The target was the saposin B-type domain of mouse prosaposin.

Target sequence: KSLPCDICKTVVTEAGNLLKDNATQEEILHYLEKTCEWIHDSSLSASCKEVVDSYLPVILDMIKGEMSNPGEVCSALNLCQSLQ

Starting minibinder: MKKEEEKKKEKRKELILFSFQGLIFYYVAQKTKNEKRRRNIIKIMEALAKELEKEDDEETKLYVEFIKDLLKRLN

Modelled complex:
Amino acid sequence: KSLPCDICKTVVTEAGNLLKDNATQEEILHYLEKTCEWIHDSSLSASCKEVVDSYLPVILDMIKGEMSNPGEVCSALNLCQSLQ
Amino acid sequence: MKKEEEKKKEKRKELILFSFQGLIFYYVAQKTKNEKRRRNIIKIMEALAKELEKEDDEETKLYVEFIKDLLKRLN
């Protein structure tokens, strides 16, 4: 059991809670795009926003669906070892 | 009074969302077969980690180390 696995599970759990606690995906997206503005290179900043916009729904679907178990999500990301 | 606790909760939320964003980038970099996209995502993750690393508290350092570990796995 490694640090990346523990952190991943914490992050998935807590992000999932934020999303279930009336936070909208749009509010989360806005925040993530805002952090992309920390990047001084305008081309890289734009790429950051594009990736977030394209893949946030995919990751959120993984968290909200039957894969709401942080261990399974993080195993699918290859950060935790699967029991099977 | 509560102002200190609210600041801690807001800081934690920011770190969680930042790290969640890192997981999104990691996911995309693992999935893509386009080397240019992979390298671009790595540059994005490096840039964001560098900005967050400017914070000097232990909790922030934990999440920066998380992102750095993701970067090692991608290289």
């Amino acid at each position: 059991k490694s640090l990346p696995c523990d952190i991943c599970k914490t992050v998935v759990t807590e992000a999932g809670n934020l999303l279930k606690d009336n936070a909208t995906q749009e509010e989360i997206l806005h925040y993530l795009e805002k952090t992309c503005e920390w990047i001084h290179d305008s081309s890289l900043s734009a790429s950051c926003k594009e990736v977030v916009d394209s893949y946030l729904p995919v990751i959120l679907d993984m968290i909200k669906g039957e894969m709401s178990n942080p261990g399974e999500v993080c195993s699918a990301l290859n950060l935790c070892q699967s029991l099977q | 009074m509560k102002k200190e606790e609210e600041k801690k909760k807001e800081k934690r939320k920011e770190l969680i969302l930042f790290s969640f964003q890192g997981l999104i980038f990691y996911y995309v970099a693992q999935k893509t077969k386009n080397e240019k996209r992979r390298r671009n995502i790595i540059k994005i993750m490096e840039a964001l980690a560098k900005e967050l690393e400017k914070e000097d508290d232990e909790e922030t350092k934990l999440y920066v180390e998380f992102i750095k570990d993701l970067l090692k796995r991608l290289n």

All structures and binding changes described here were computed predictions, not laboratory measurements.

The first step gave the binder tyrosine in place of Leu17, aspartate in place of Tyr26 and glycine in place of Ile44. On the target, Leu17 had touched Leu18, Ile28 and Tyr31; Tyr26 had met Leu77 and Leu79; and Ile44 had met Leu44, Ser47 and Cys48. The computed guess was that these swaps greatly weakened binding, so the starting design remained the running best. No reliable bound arrangement emerged. A charge facing leucines and a glycine within a helix were both plausible causes.

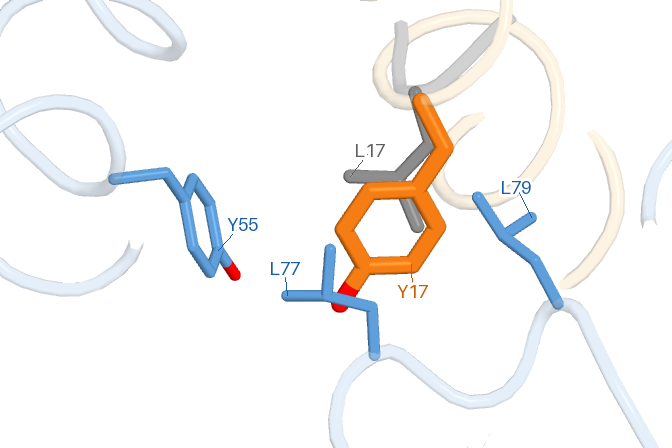
Tyrosine (orange) in place of Leu17 (gray), with the old binder overlaid on the new pose and target Tyr55, Leu77 and Leu79 in blue. In every panel, a dashed line is a polar contact in that particular model; only those that persist from model to model count as bonds in the text.

Next came phenylalanine in place of both Arg12 and Leu17, and isoleucine in place of Leu23. Arg12 had grazed target Thr10 and Glu14, Leu17 had lain against target Leu18, Ile28 and Tyr31, and Leu23 against target Cys8 and Val11. The predicted effect on binding was about neutral, and nothing was kept. Phe12 rested on target Glu14, Phe17 traded target Ile28 for Leu19, and Ile23 retained leucine's partners, suggesting an exchange of comparable packing.

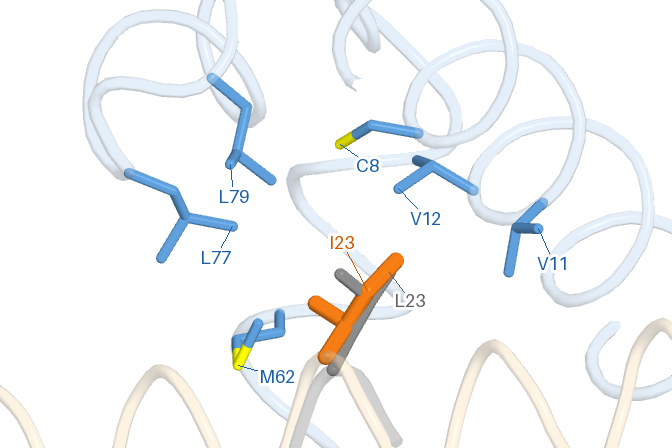
Isoleucine in place of Leu23, with target Cys8, Val11 and Leu77.

The third step put lysine in place of Glu14, leucine in place of Phe20, alanine in place of Val28 and methionine in place of Arg73. Their target partners had been, respectively, Tyr31; a hydrophobic patch including Val11 and Ile59; Tyr55; and Pro4, Leu79 and the Asn78 backbone. Modelled affinity seemed slightly higher, and this variant became the running best. Leu20 only brushed its patch, Met73 lacked arginine's hydrogen bond, and binder Ile24 reached target Tyr55. Smaller side chains may have let the first helix settle better.

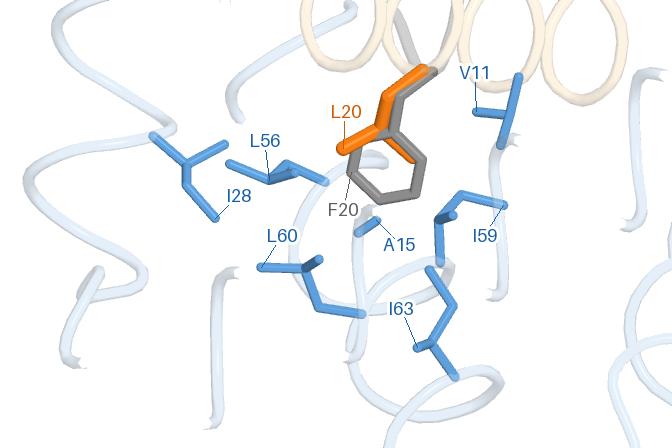
Leucine in place of Phe20, with target Val11, Ala15, Leu56 and Ile59.

The fourth step tried leucine in place of both Gln21 and Phe25, and lysine in place of Tyr27. Gln21 had hydrogen-bonded to the target's Thr35 and Leu32 backbone, Phe25 had covered target Cys48, Val51 and Val52, and Tyr27 had touched target residues including Val58 and Met62. Predicted affinity stayed about the same, and the swaps were dropped. Leu21 met target Thr35, Cys36 and Cys48, Leu25 held only Val51, and Lys27 relinquished Val58 and Met62. New packing perhaps offset the losses.

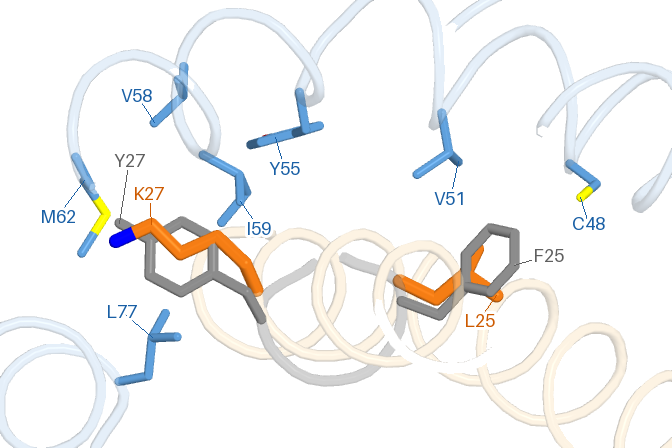
Lysine in place of Tyr27 and leucine in place of Phe25, with target Val51, Tyr55 and Ile59.

Leucine in place of Gln21 returned, with alanine in place of Gly22, methionine in place of Arg37 and serine in place of Asp69. Gln21 had bonded to target Leu32 and Thr35, Gly22 had lacked a steady partner, Arg37 had formed a salt bridge with target Glu50, and Asp69 had touched target Pro4. With these swaps, affinity was expected to decrease, and the running best stood. Leu21 and Met37 still touched Leu32 and Glu50, but nonpolar contact apparently failed to repay the lost polar bonds here.

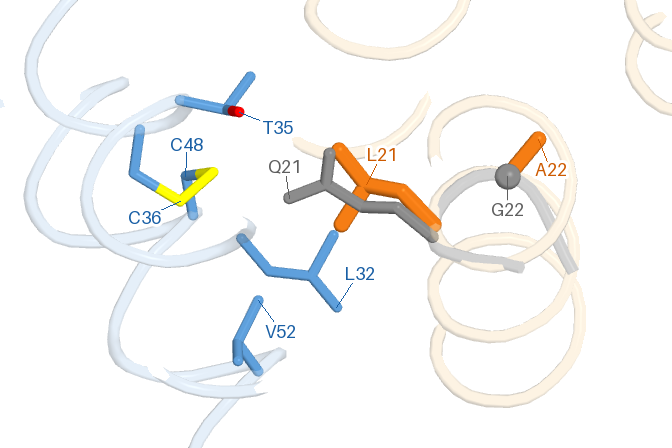
Leucine in place of Gln21 and alanine in place of Gly22, with target Leu32 and Thr35.

The sixth step put phenylalanine in place of both Leu20 and Tyr63, and threonine in place of Ala28. Leu20 had skimmed the patch around target Val11, Tyr63 had touched target Ile7, and Ala28 target Tyr55. The prediction was that binding remained essentially unchanged, so none was retained. Phe20 engaged target Val11, Ala15, Ile59 and Ile63, while binder Ile24 lost target Tyr55, Leu56 and Ile59. These binder residues, a helical turn apart, may have competed for room.

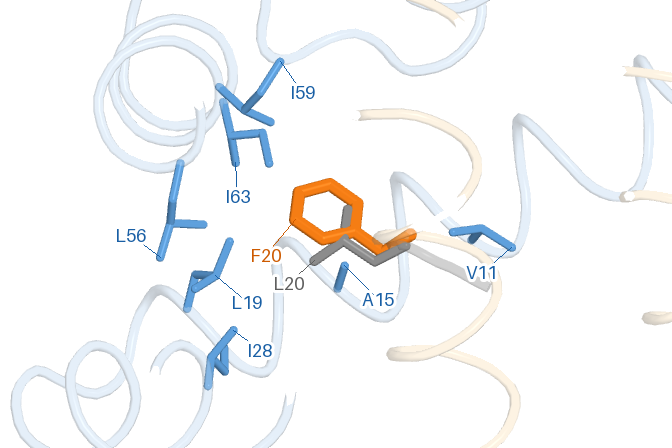
Phenylalanine in place of Leu20, with target Val11, Ala15, Ile59 and Ile63.

Then came valine in place of Gln21 and methionine in place of both Ile24 and Leu62. Their target partners had been, in order, Leu32 and Thr35; Tyr55, Leu56 and Ile59; and Ile7. The computed effect on binding was negative, and the variant was set aside. Val21 lost glutamine's hydrogen bonds, Met24 shifted toward target Val51 and Val52, and binder Leu17 left target Leu18 and Tyr31, suggesting a less well seated first helix.

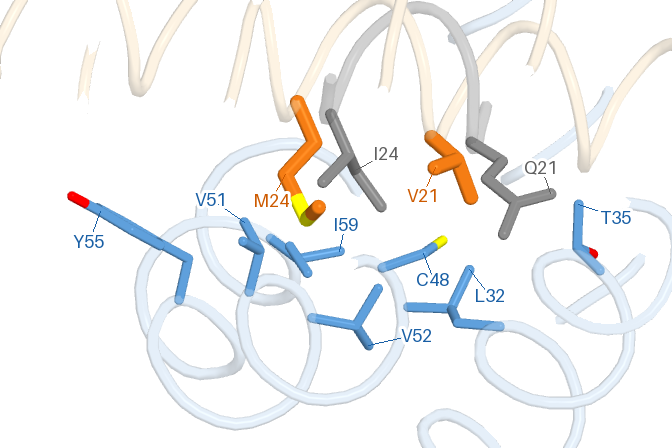
Methionine in place of Ile24 and valine in place of Gln21, with target Thr35, Val52 and Ile59.

The eighth step combined isoleucine in place of Leu23, leucine in place of Phe25 and histidine in place of Tyr26. On the target, these had respectively touched Cys8, Val11 and Leu77; Cys48, Val51 and Val52; and Leu79. Modelled affinity appeared higher than that of the running best, and all three were carried forward. Ile23 kept its partners, Leu25 retained only Val51, and His26 made glancing contact. Binder Phe18 and Leu20 gained target Thr35 and Val11, respectively, so reduced bulk possibly improved the fit elsewhere.

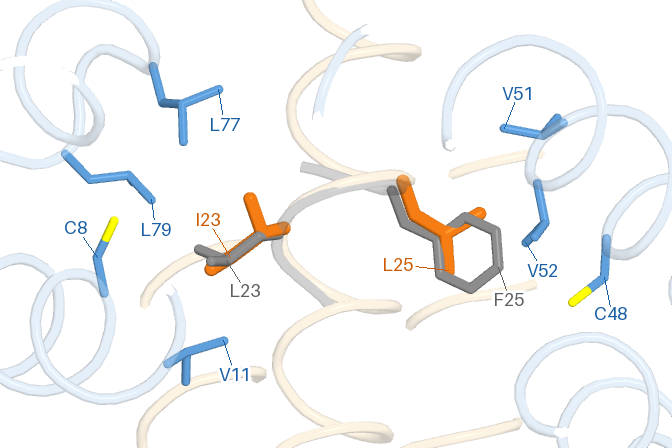
Isoleucine in place of Leu23 and leucine in place of Phe25, with target Cys8, Val11 and Val51.

The ninth step put tyrosine in place of Leu25, isoleucine in place of Ala28 and glycine in place of Phe66. Leu25 had touched target Val51, Ala28 target Tyr55, and Phe66 target Pro4 and Ile7. Predicted affinity went down sharply, and the swaps were discarded. Tyr25 hydrogen-bonded to the target's Cys48 backbone and Ile28 kept Tyr55, but Gly66 held nothing steadily. Removing that ring may have both uncovered the target and loosened the binder's third helix.

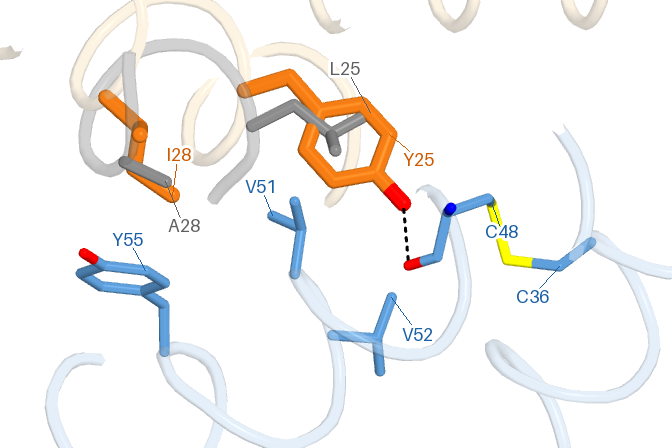
Tyrosine in place of Leu25 and isoleucine in place of Ala28, with target Cys48, Val51 and Tyr55.

Valine in place of Phe18, alanine in place of Gln21 and histidine in place of Tyr27 followed. Phe18 had met target Thr35 and Trp38, Gln21 had bonded to the target's Leu32 backbone, and Tyr27 had spanned target Tyr55, Ile59, Met62 and Leu77. Given these swaps, affinity was expected to increase slightly, and they entered the running best. Val18 kept both partners, His27 lost only Met62, and Ala21 scarcely reached Leu32. Binder Leu20 now met that leucine, perhaps using the vacated space.

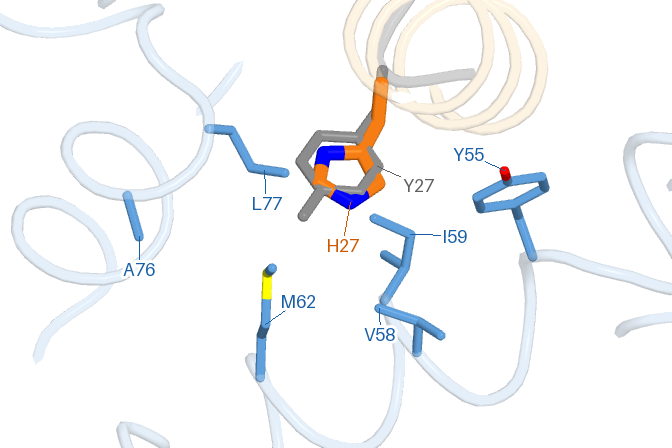
Histidine in place of Tyr27, with target Tyr55, Ile59, Met62 and Leu77.

The eleventh step put phenylalanine in place of Leu17, which by now touched only target Tyr31, and isoleucine in place of Leu48, which touched target Ile39. The computed guess was slightly stronger binding, and both were kept. Phe17 reached target Leu18, Ile28, Tyr31 and Leu32, while Ile48 added target Trp38. Broader hydrophobic contact probably helped, although Phe17 had earlier belonged to a neutral combination.

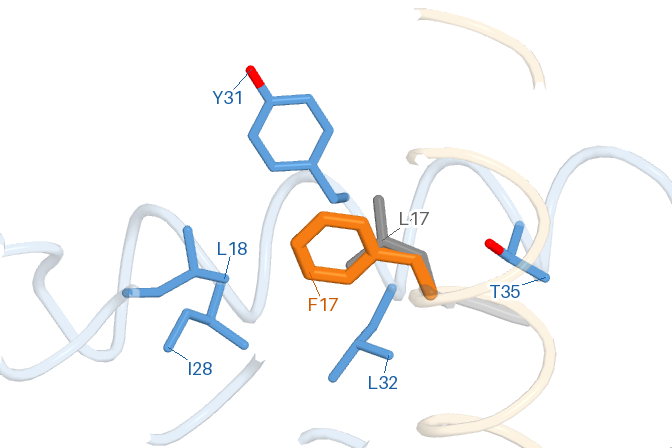
Phenylalanine in place of Leu17, with target Leu18, Ile28, Tyr31 and Leu32.

The twelfth step tried glutamate in place of Lys13, tyrosine in place of Ile24, lysine in place of Arg37 and leucine in place of Tyr63. Their target partners had been, respectively, Tyr31; Leu32, Val52, Tyr55, Leu56 and Ile59; Glu50; and Ile7. The predicted effect on binding was strongly negative, leaving the running best unchanged. Tyr24 added hydrogen bonds to the target backbone, but Glu13 moved to target Leu18, and Lys37 and Leu63 lost steady contact. These losses, or a bulky polar ring in a hydrophobic site, could have been responsible.

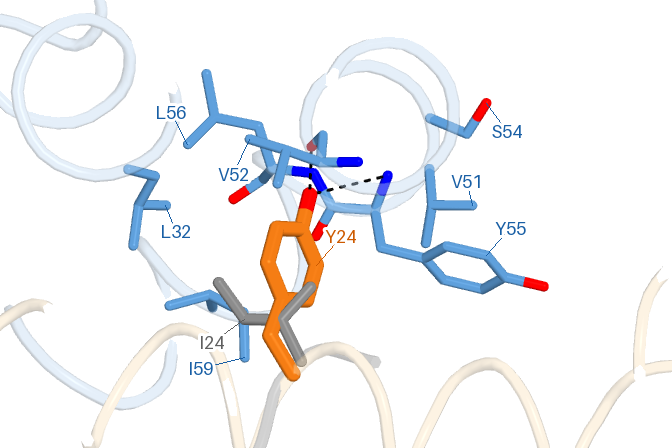
Tyrosine in place of Ile24, with target Val52, Tyr55, Leu56 and Ile59.

Next were valine in place of Ile24, leucine in place of His27, tryptophan in place of Ala47 and serine in place of Leu62. Ile24 and His27 had shared target Tyr55 and Ile59, Ala47 had touched target Ile39, and Leu62 target Leu3. Modelled affinity seemed lower than that of the running best, which stood. Trp47 bonded to the target's Trp38 backbone, but Val24 lost target Leu32, Leu27 lost target Leu77, and Ser62 hardly reached the target. Thinner hydrophobic packing may have outweighed the new bond.

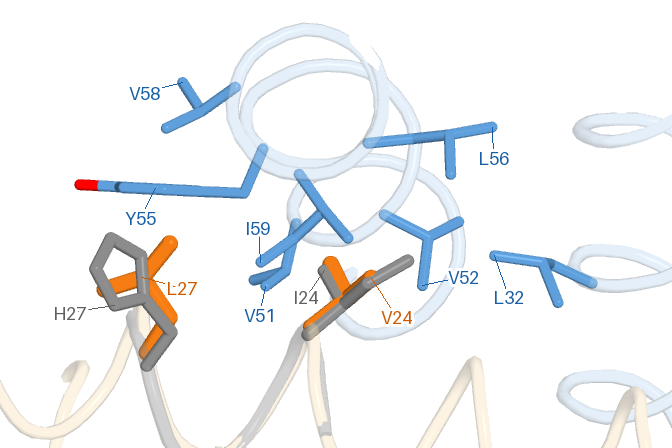
Valine in place of Ile24 and leucine in place of His27, with target Leu32, Tyr55 and Ile59.

The fourteenth step put isoleucine in place of Val18, methionine in place of Ile24 and tryptophan in place of Ile48. Val18 and Ile48 had both touched target Trp38, while Ile24 had occupied the site around target Leu32 and Leu56. Predicted affinity fell steeply, and nothing was carried forward. Ile18 kept valine's partners, Met24 lost Leu32, and Trp48 left target Ile39 while bonding to Thr35 and reaching Cys48 and Val52. The large indole possibly strained the fit, though Met24 had now appeared in two setbacks.

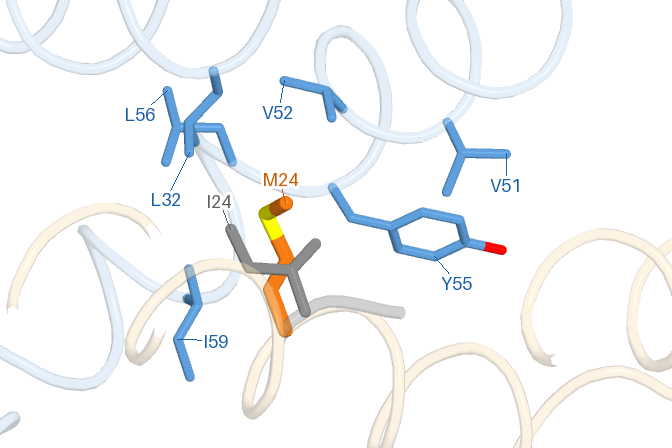
Methionine in place of Ile24, with target Leu32, Val52 and Leu56.

The fifteenth step brought tryptophan in place of Phe17, lysine in place of Arg37 and histidine in place of Leu70. Phe17 had lain among target Leu18, Ile28, Tyr31 and Leu32, Arg37 had paired with target Glu50, and Leu70 had touched target Leu79. With these swaps, affinity was expected to decrease greatly, and they were dropped. Trp17 and His70 kept the same partners, but the salt bridge vanished, as did binder Lys13's bond to target Tyr31. The contacts did not clearly explain so large a fall.

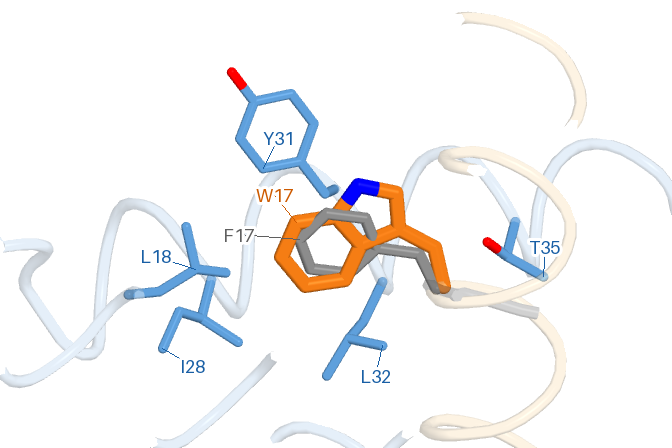
Tryptophan in place of Phe17, with target Leu18, Ile28 and Tyr31.

Then came lysine in place of Glu4, phenylalanine in place of Arg12 and isoleucine in place of Leu71, all at positions without a steady target partner. The prediction was that binding strengthened slightly, and this became the running best. Only Phe12 reached the target, at Glu14. Its ring may have covered the glutamate's aliphatic stem, but no swap was tested alone.

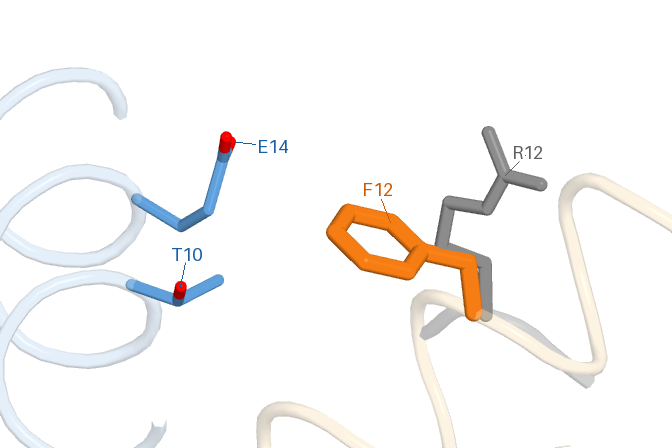
Phenylalanine in place of Arg12, with target Thr10 and Glu14.

The seventeenth step put glutamate in place of both Lys7 and Ala47, and alanine in place of Val18. Lys7 had made no lasting contact, Ala47 had touched target Ile39, and Val18 target Thr35 and Trp38. The computed effect on binding was roughly neutral, and the swaps were not kept. Glu47 retained Ile39, while Ala18 lost Thr35, which binder Ile48 picked up, perhaps in compensation.

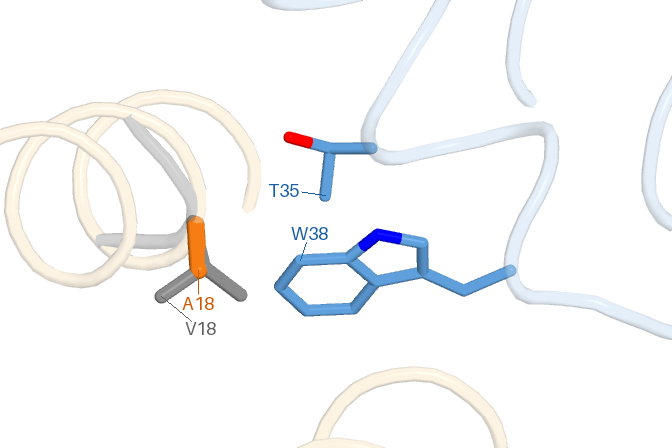
Alanine in place of Val18, with target Thr35 and Trp38.

The overall best came from the sixteenth step and was predicted to bind far better than the starting design, with a confidently modelled interface.

Final sequence: MKKKEEKKKEKFKKLIFVSLAGIILHHAAQKTKNEKRRRNIIKIMEAIAKELEKEDDEETKLYVEFIKDLIKMLN

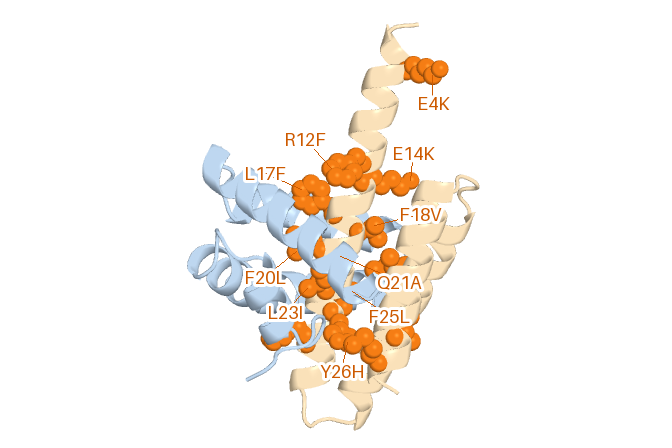
The final complex, with the target pale blue, the binder pale orange and side chains differing from the start as orange spheres.

The predictions favored a largely hydrophobic first helix with mostly modest side chains. Binder Phe17 covered target Leu18, Ile28 and Tyr31; binder Leu20 and Ile23 met target Val11; and binder Ile24 lay among target Val52, Tyr55, Leu56 and Ile59. Around them, the smaller Val18, Ala21, Leu25, His26, His27 and Ala28 all arrived in improving steps. The other helices supplied nonpolar flanks: binder Ile44 against target Ser47 and Cys48, Ile48 against target Trp38 and Ile39, Phe66 against target Pro4 and Ile7, and Leu70 and Met73 against target Leu79.

Because swaps always came in groups, individual blame remained uncertain. Still, the predictions disfavored every variant that replaced binder Ile24, put glycine at 44 or 66, histidine at 70, or tryptophan at 17, 47 or 48. Added hydrogen bonds did not rescue such variants, and well-fitted hydrophobic packing appeared to matter more to this target.